# Changing an antibody Fv against an Actinomadura ATP-binding protein

The target is an ATP-binding protein from Actinomadura, or possibly one domain of it.

Target: MVEMLPLVAEVGSVAVGRRWLRDVLEPEFGEGHPKVDDTLQALSEVLTNAVLYGTGRHVRVTCTVDGDGAEVAVHNDGRAGGMRPQRQNAAPDAEGGRGLDLVAAFSDQWGIKLIPPDEVKVWFRVRFA

Starting Fv, numbered sequentially along each chain: VH: EVQLVQSGPELKKPGASVKVSCKASGYTSTRTFINWVRQAPGQGLEWMGWIFIGKGKTTYADDFKGRFVFSLDTSVSTAYLQISSLKAEDTAVYYCERREKNSNWGQGTLVTVSS VL: DIQVTQSPSSLSASVGDRVTITCITSTDFVILSNWYQQKPGKVPKLLISGFYILQPGVPSRFSGSGSGTDFTLTISSLQPEDVATYYCLQVFNSSYTFGQGTKVEIK

In silico complex, binder last:
Amino acid sequence: MVEMLPLVAEVGSVAVGRRWLRDVLEPEFGEGHPKVDDTLQALSEVLTNAVLYGTGRHVRVTCTVDGDGAEVAVHNDGRAGGMRPQRQNAAPDAEGGRGLDLVAAFSDQWGIKLIPPDEVKVWFRVRFA
Amino acid sequence: EVQLVQSGPELKKPGASVKVSCKASGYTSTRTFINWVRQAPGQGLEWMGWIFIGKGKTTYADDFKGRFVFSLDTSVSTAYLQISSLKAEDTAVYYCERREKNSNWGQGTLVTVSS
Amino acid sequence: DIQVTQSPSSLSASVGDRVTITCITSTDFVILSNWYQQKPGKVPKLLISGFYILQPGVPSRFSGSGSGTDFTLTISSLQPEDVATYYCLQVFNSSYTFGQGTKVEIK
Repeated sequence: MVEMLPLVAEVGSVAVGRRWLRDVLEPEFGEGHPKVDDTLQALSEVLTNAVLYGTGRHVRVTCTVDGDGAEVAVHNDGRAGGMRPQRQNAAPDAEGGRGLDLVAAFSDQWGIKLIPPDEVKVWFRVRFA
Repeated sequence: EVQLVQSGPELKKPGASVKVSCKASGYTSTRTFINWVRQAPGQGLEWMGWIFIGKGKTTYADDFKGRFVFSLDTSVSTAYLQISSLKAEDTAVYYCERREKNSNWGQGTLVTVSS
Repeated sequence: DIQVTQSPSSLSASVGDRVTITCITSTDFVILSNWYQQKPGKVPKLLISGFYILQPGVPSRFSGSGSGTDFTLTISSLQPEDVATYYCLQVFNSSYTFGQGTKVEIK
């Protein structure tokens, strides 16, 4: 099962993404499940990074649910000079790359994938079983 | 401002255990990582792993899975590194590093293992 | 864990010289690249996080760059206080790996 949400790349979209992801995960894994909250925390970090430091006007959030967990990804049209979570002059130095470190704290696995020609995907997985 | 104060130097025999403490003074967020880093005499830095304060989740580098255990006592704002079955090659300075907004390092704890 | 090769292992340069230190990784994806400075007898200090972000109080002569598997620390004009050992830290999927270090000295 794959669900997708397109978003405008703006700060208000982070809350929209979290609400959407909860509505996707809770029917599958149970209302109030603590791993749902972990998944929302990881999404908040990935999506905030894409909104604040990405270059596209739009982002897409995908959620793939399988029998024992979910993969969540954020897709944007940023250019990675290699790997590109942190390119902006905005006060990223206060939180400088740490948001992606926090993804590791709230997920079981995560990574970055470059999808030609210009798409950057940041993904993470959470096991519910 | 956060300062990290580590326990003092330890002299141990092979086969013993040691517990190094790393106490944070000042405010510590639950969104904080404590990294453990080893530096053998005259050698480079080795990342050992981290513990995430908010969840107590741990991750260990491959060479540090087994005898090395990270833990927390949040009531006293202290992280611990325990090393069991000490070997001579465990002789090193052990650092804790707090990664939150900034990077703050403890002063290091020398652990010497010799017969 | 990923493998990281840092080069050179040591270098000697004059004050004012441009100095370049390189880290090469074994993986397709490195999600962060940090640079640390350790002066003799001191604890390490973070200079650059997230590929190129200078930490507060770090002189602007330090810069980071790179992509893919190759990452570089540059000191545009070496100063006497820059004598230290420099380490890259490469981050891939919760796994962290230091380079072997580069000892920088003044001629």

All structures and outcomes here are computed predictions, and none has been measured.

## Round 1: VL 50 and 94

Two VL changes, G to Y at position 50 (CDR-L2) and S to H at position 94 (CDR-L3), give a better predicted binder, which becomes the incumbent. G50 has no stable contact, and S94 only grazes the target. In an altered pose, Y50 lies against target G97, R98 and L100 and hydrogen-bonds to D101 and the backbone of G97 and R98. H94 bonds to the backbone of target A104, S107 and D108. Both rings offer surface together with a polar group, though their contributions cannot be separated here.

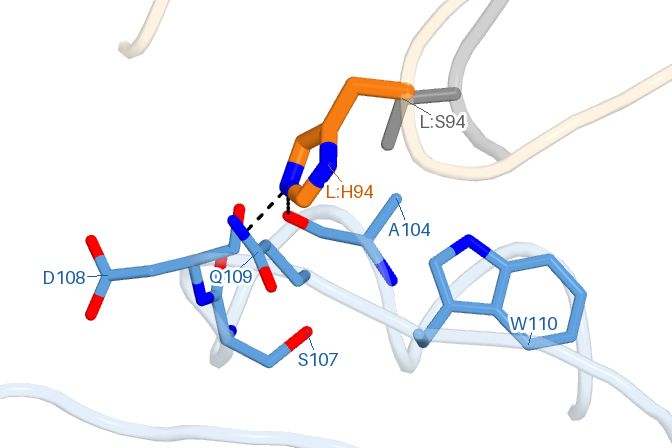
VL S to H at position 94 near target A104 and S107 to W110, with the old side chain gray, the new one orange and target residues blue. Each close-up shows one of several predicted models, with close polar atoms joined by dashes; the text follows the consensus of the predictions, so the two can differ.

## Round 2: VL 94

With H to N at VL position 94, the design scores below the incumbent and is dropped. Asparagine touches only target A104, losing the backbone hydrogen bonds and the contacts with D108 and Q109. Polarity alone seems insufficient, and the imidazole's reach and shape probably matter.

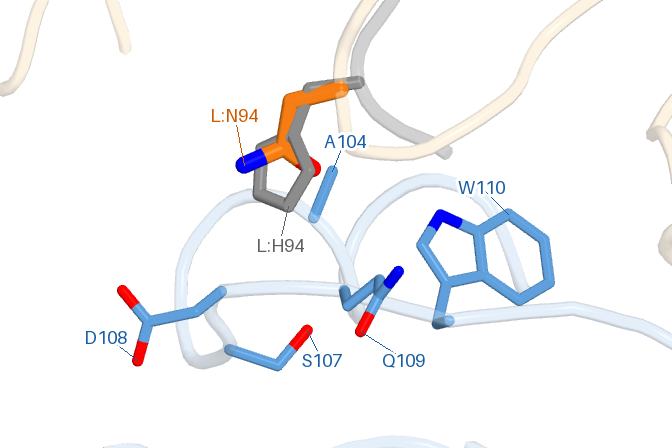
VL H to N at position 94, with target A104 and S107 to W110.

## Round 3: VL 52

Changing Y to W at VL position 52, in CDR-L2, leaves the modelled interface about as good, and the incumbent stays. Tyrosine rests against target R84, while tryptophan meets P85, R87 and Q88. Touching more of this loop brings no evident gain.

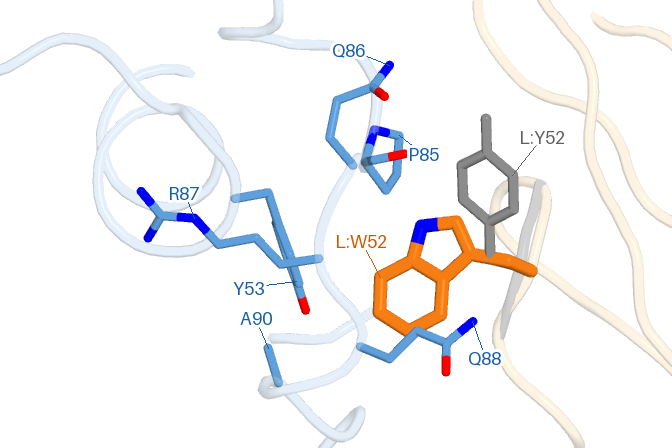
VL Y to W at position 52, with the old binder laid onto the new pose, near target Y53 and P85 to Q88.

## Round 4: VH 33

F to T at VH position 33, in CDR-H1, is strongly disfavored by the calculation and is discarded. The phenyl ring covers target D101, L102 and A105 on a helix, whereas the threonine variant cannot be placed reliably. A small polar side chain probably leaves this largely nonpolar patch unfilled.

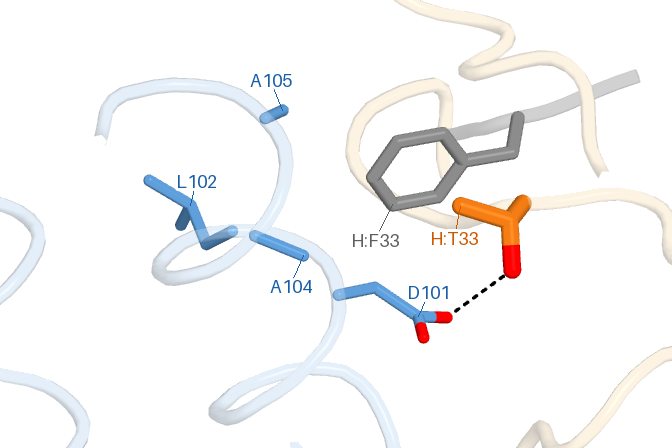
VH F to T at position 33, with target D101, L102, A104 and A105.

## Round 5: VL 53 and 54

In VL CDR-L2, I to Q at position 53 and L to Y at position 54 score level with the incumbent, which remains. Position 53 trades target R87 for target Y53, and position 54, previously unengaged, reaches target P85. The binder also moves, and VH R31 loses its salt bridge to target E45 while nearing the like charge of R98. Gains and losses may cancel.

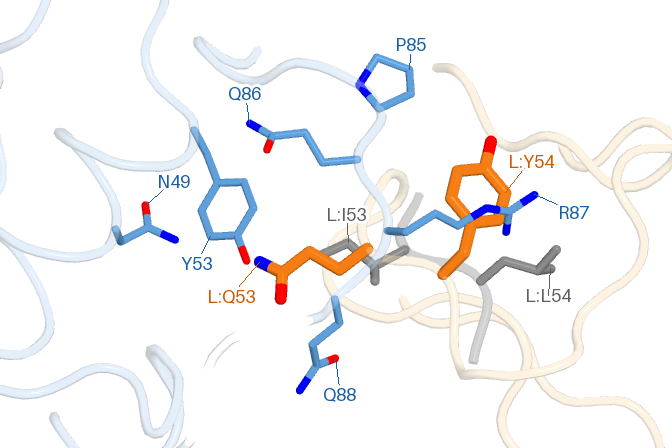
VL I to Q at position 53 and L to Y at position 54, with target N49, Y53 and P85 to Q88.

## Round 6: VH 101

After K to T at VH position 101, in CDR-H3, the modelled interaction is essentially unchanged, and lysine is retained. Lysine only brushes target E95 and R98, and threonine brushes R98, so little seems to be at stake in this pose.

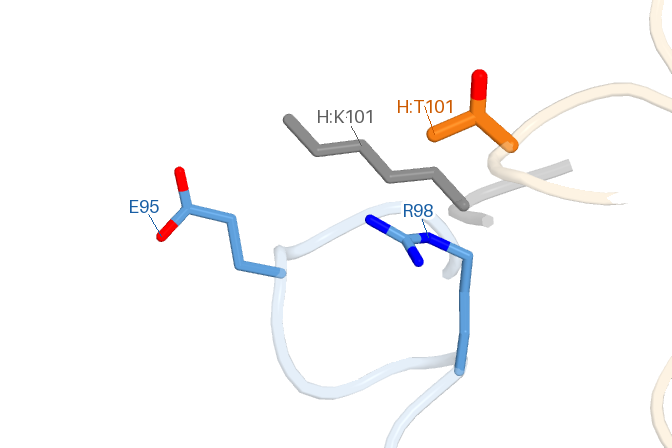
VH K to T at position 101, with target E95 and R98.

## Round 7: VL 54 and 93

When VL takes L to M at position 54 (CDR-L2) and N to G at position 93 (CDR-L3), the modelled interface improves, and both changes carry forward. Neither residue at 54 holds a contact. G93 gives up asparagine's contact with target Q109 and its side-chain bond to W110, but keeps the bond from its own backbone to W110. Elsewhere, VL Y50 settles against target D101 and VL F51 against target M83. Glycine's flexibility may ease the fit, but neither change is tested alone.

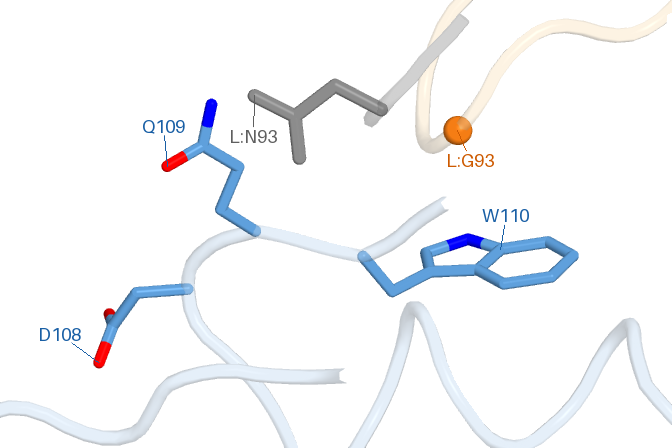
VL N to G at position 93, with target D108, Q109 and W110.

## Round 8: VL 52

Y to N at VL position 52 yields a poorer predicted binder, and the incumbent stands. Neither residue has a lasting contact here, so local contacts do not explain the result. The Fv repositions: VL F29 gains target I112 to L114, while VL Y50 loses its backbone bonds to target G97 and R98 and its packing against D101.

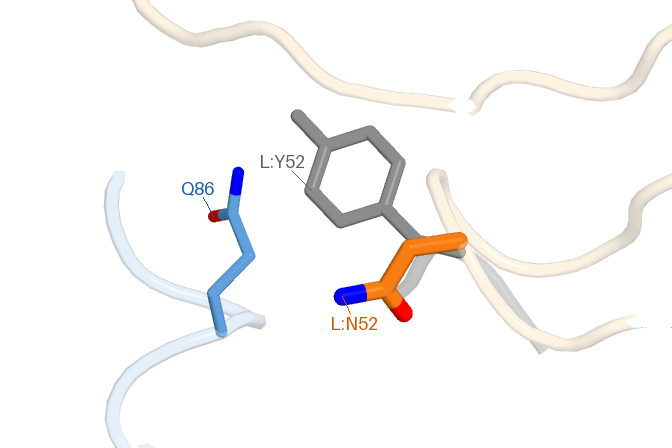
VL Y to N at position 52, with the old binder laid onto the new pose, near target Q86.

## Round 9: VH 55 and 57

In VH CDR-H2, K to Y at position 55 and K to F at position 57 score far below the incumbent and are rejected. K55 forms a salt bridge with target D38 and lies along F106, while K57 hydrogen-bonds to the backbone of target A104 and S107. The variant has no trustworthy placement. Aromatic rings cannot replace the charged amines, a likely cause, although either change could be responsible.

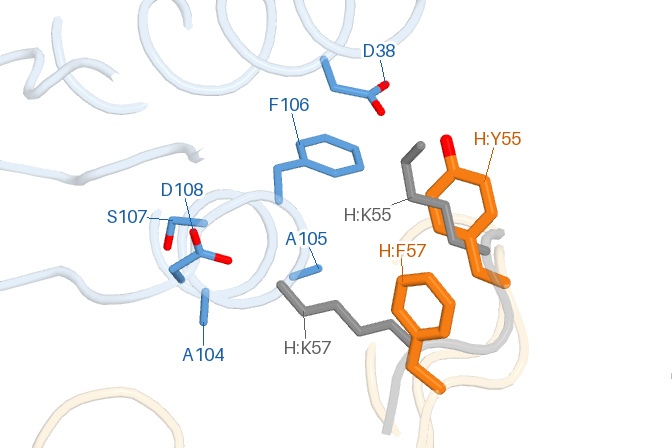
VH K to Y at position 55 and K to F at position 57, with target D38 and A104 to D108.

## Round 10: VH 33 and 52

With F to W at VH position 33 (CDR-H1) and F to L at VH position 52 (CDR-H2), the modelled interface deteriorates sharply, and neither is kept. The original rings share target L102 and A105, with F52 also reaching F106. No dependable arrangement emerges for the new pair. Both replacements are hydrophobic, which suggests that shape matters on this helix.

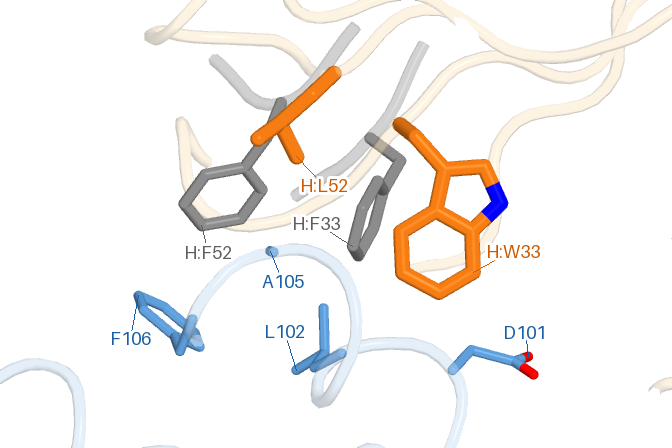
VH F to W at position 33 and F to L at position 52, with target D101, L102, A105 and F106.

## Round 11: VL 49 and 55

VL S to N at framework position 49, with Q to Y at position 55 in CDR-L2, is neither favored nor disfavored, so the incumbent holds. S49 only skims target G97 and Q55 is unengaged, whereas N49 bonds to the G97 backbone and Y55 comes close. As the pose adjusts, VL Y50 loses its bonds to target G97 and R98, so one hold on this loop apparently replaces another.

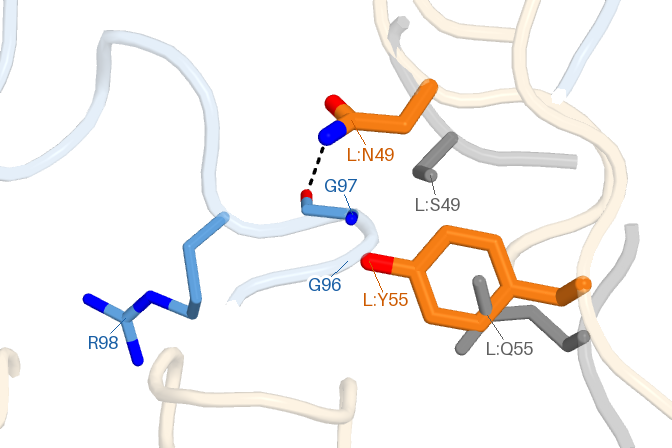
VL S to N at position 49 and Q to Y at position 55, with target G96, G97 and R98.

## Round 12: VL 56

P to Y at VL position 56, in CDR-L2, makes little difference to the modelled interaction and is not adopted. Proline has no persistent contact, and tyrosine just reaches target Q88 and N89. The reoriented binder gains backbone bonds from VL Y52 and M54 to target Q86, perhaps offset by VL Y50 releasing target G97.

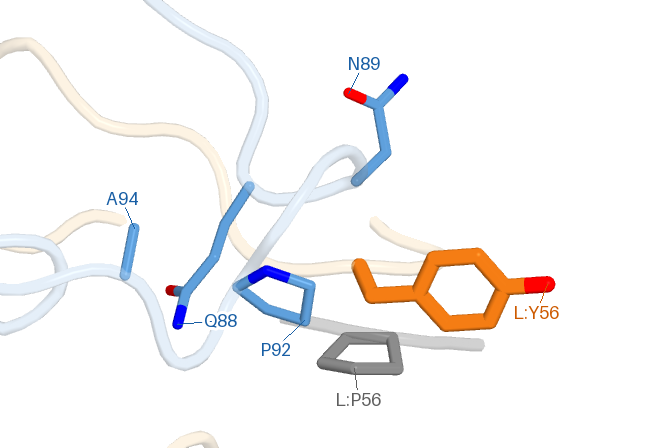
VL P to Y at position 56, with target Q88, N89, P92 and A94.

## Round 13: VH 33 and VL 30

Combining F to Y at VH position 33 (CDR-H1) with V to K at VL position 30 (CDR-L1) weakens the modelled interaction, and the incumbent continues. Y33 keeps phenylalanine's contacts and adds bonds to the backbone of target D101 and A105. K30 leaves valine's hydrophobic partners, target I112 and L114, for the like-charged K113. The pose also moves, drawing VL Y50 away from target G97. Lost nonpolar packing is a plausible cause, but the added hydroxyl cannot be ruled out.

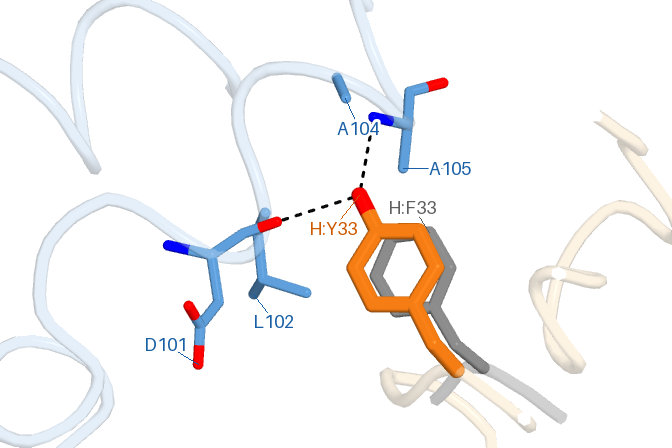
VH F to Y at position 33, with target D101, L102, A104 and A105.

## Round 14: VL 96

Y to K at VL position 96, in CDR-L3, scores above the incumbent and replaces it. Both side chains make only marginal contact with target D101, and VL Y50 loses its backbone bonds to target G97 and R98. The contacts do not account for the gain, though a positive charge near the aspartate may help.

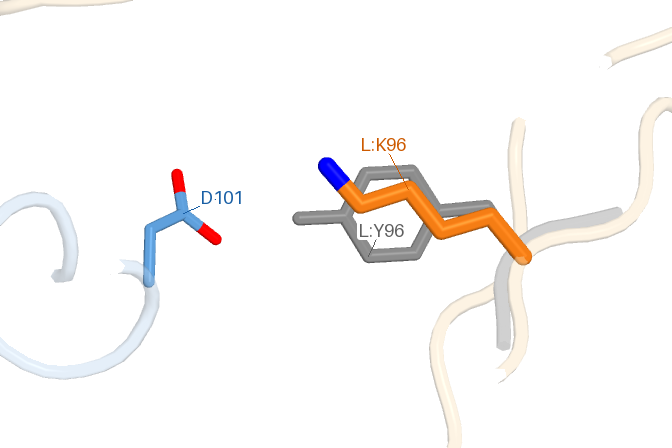
VL Y to K at position 96, with target D101.

## Round 15: VL 32

The change of L to H at VL position 32, in CDR-L1, is disfavored by the calculation and set aside. Leucine nestles against target W110 and I112, while histidine turns to hydrogen-bond with D101. In the resulting pose, VL I31 takes over W110 and I112, but VL V30 loses target I112 and L114. The polar bond probably fails to repay the disturbed hydrophobic packing.

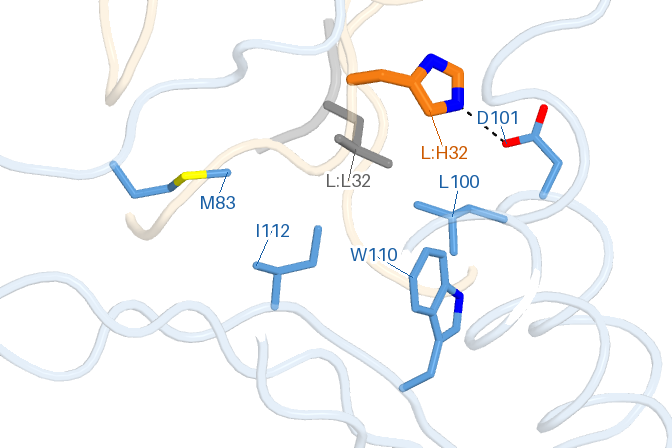
VL L to H at position 32, with target M83, L100, D101, W110 and I112.

## Round 16: VL 52

With Y to G at VL position 52, the modelled interaction gets stronger, and this design becomes the incumbent. Tyrosine leans on target P85, whereas glycine only skirts Q86 to Q88 and A90. Elsewhere, VH R31 gains a salt bridge to target E95 and VL L32 meets target L100, although VH R99 approaches the like-charged target R98. Since tryptophan is neutral here and asparagine unfavorable, smaller is not simply better. Glycine's backbone freedom may let the surrounding residues seat more closely.

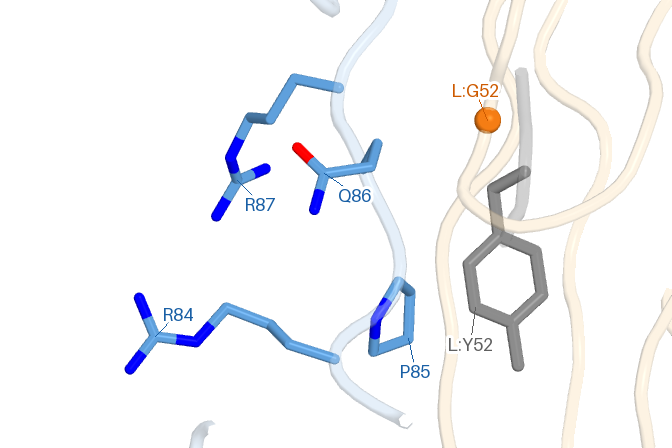
VL Y to G at position 52, with target R84 to R87.

## The resulting design

The design from round 16 is the best overall, a far better predicted binder than the start, with a confidently modelled interface. Its VH is unchanged, and its VL carries Y50, G52, M54, G93, H94 and K96.

Final Fv: VH: EVQLVQSGPELKKPGASVKVSCKASGYTSTRTFINWVRQAPGQGLEWMGWIFIGKGKTTYADDFKGRFVFSLDTSVSTAYLQISSLKAEDTAVYYCERREKNSNWGQGTLVTVSS VL: DIQVTQSPSSLSASVGDRVTITCITSTDFVILSNWYQQKPGKVPKLLISYFGIMQPGVPSRFSGSGSGTDFTLTISSLQPEDVATYYCLQVFGHSKTFGQGTKVEIK

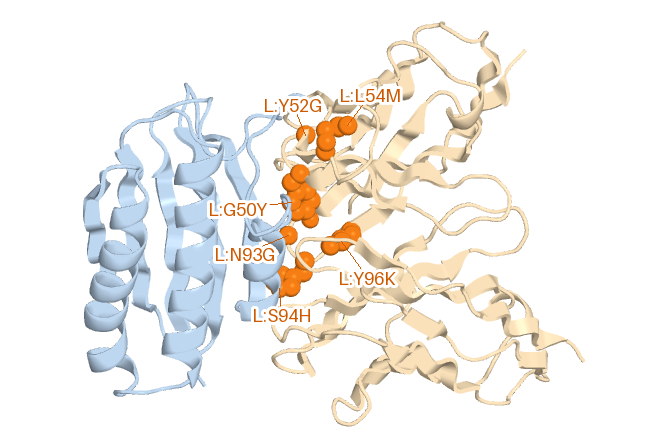
The whole final complex, with the target pale blue, the binder pale orange and side chains that differ from the start as orange spheres.

## What the predictions favor on this target

The predictions favor phenylalanines at VH 33 and 52 over the helical patch of target L102, A105 and F106. Positive residues surround them: VH R31 pairs with target E45 and E95, VH K55 with target D38, and VH K57 bonds to the backbone at the helix end.

Target D101 suits a hydrogen bond from VL Y50 and a positive charge from VL K96, which forms a salt bridge in the final model. Histidine at VL 94 fits the backbone around target A104 and S107. Aliphatic VL V30 and L32 cover target L100, I112 and L114. Glycine is favored at VL 52 and is compatible with VL 93, where the backbone makes the contact.

The calculations argue against disturbing the VH phenylalanines or the CDR-H2 lysine pair, putting polar residues on the hydrophobic CDR-L1 positions, or using asparagine at VL 52 or 94. Larger rings reaching toward the target loop from P85 to N89 bring no predicted gain, and an added hydrogen bond is no assurance of one when existing contacts are displaced.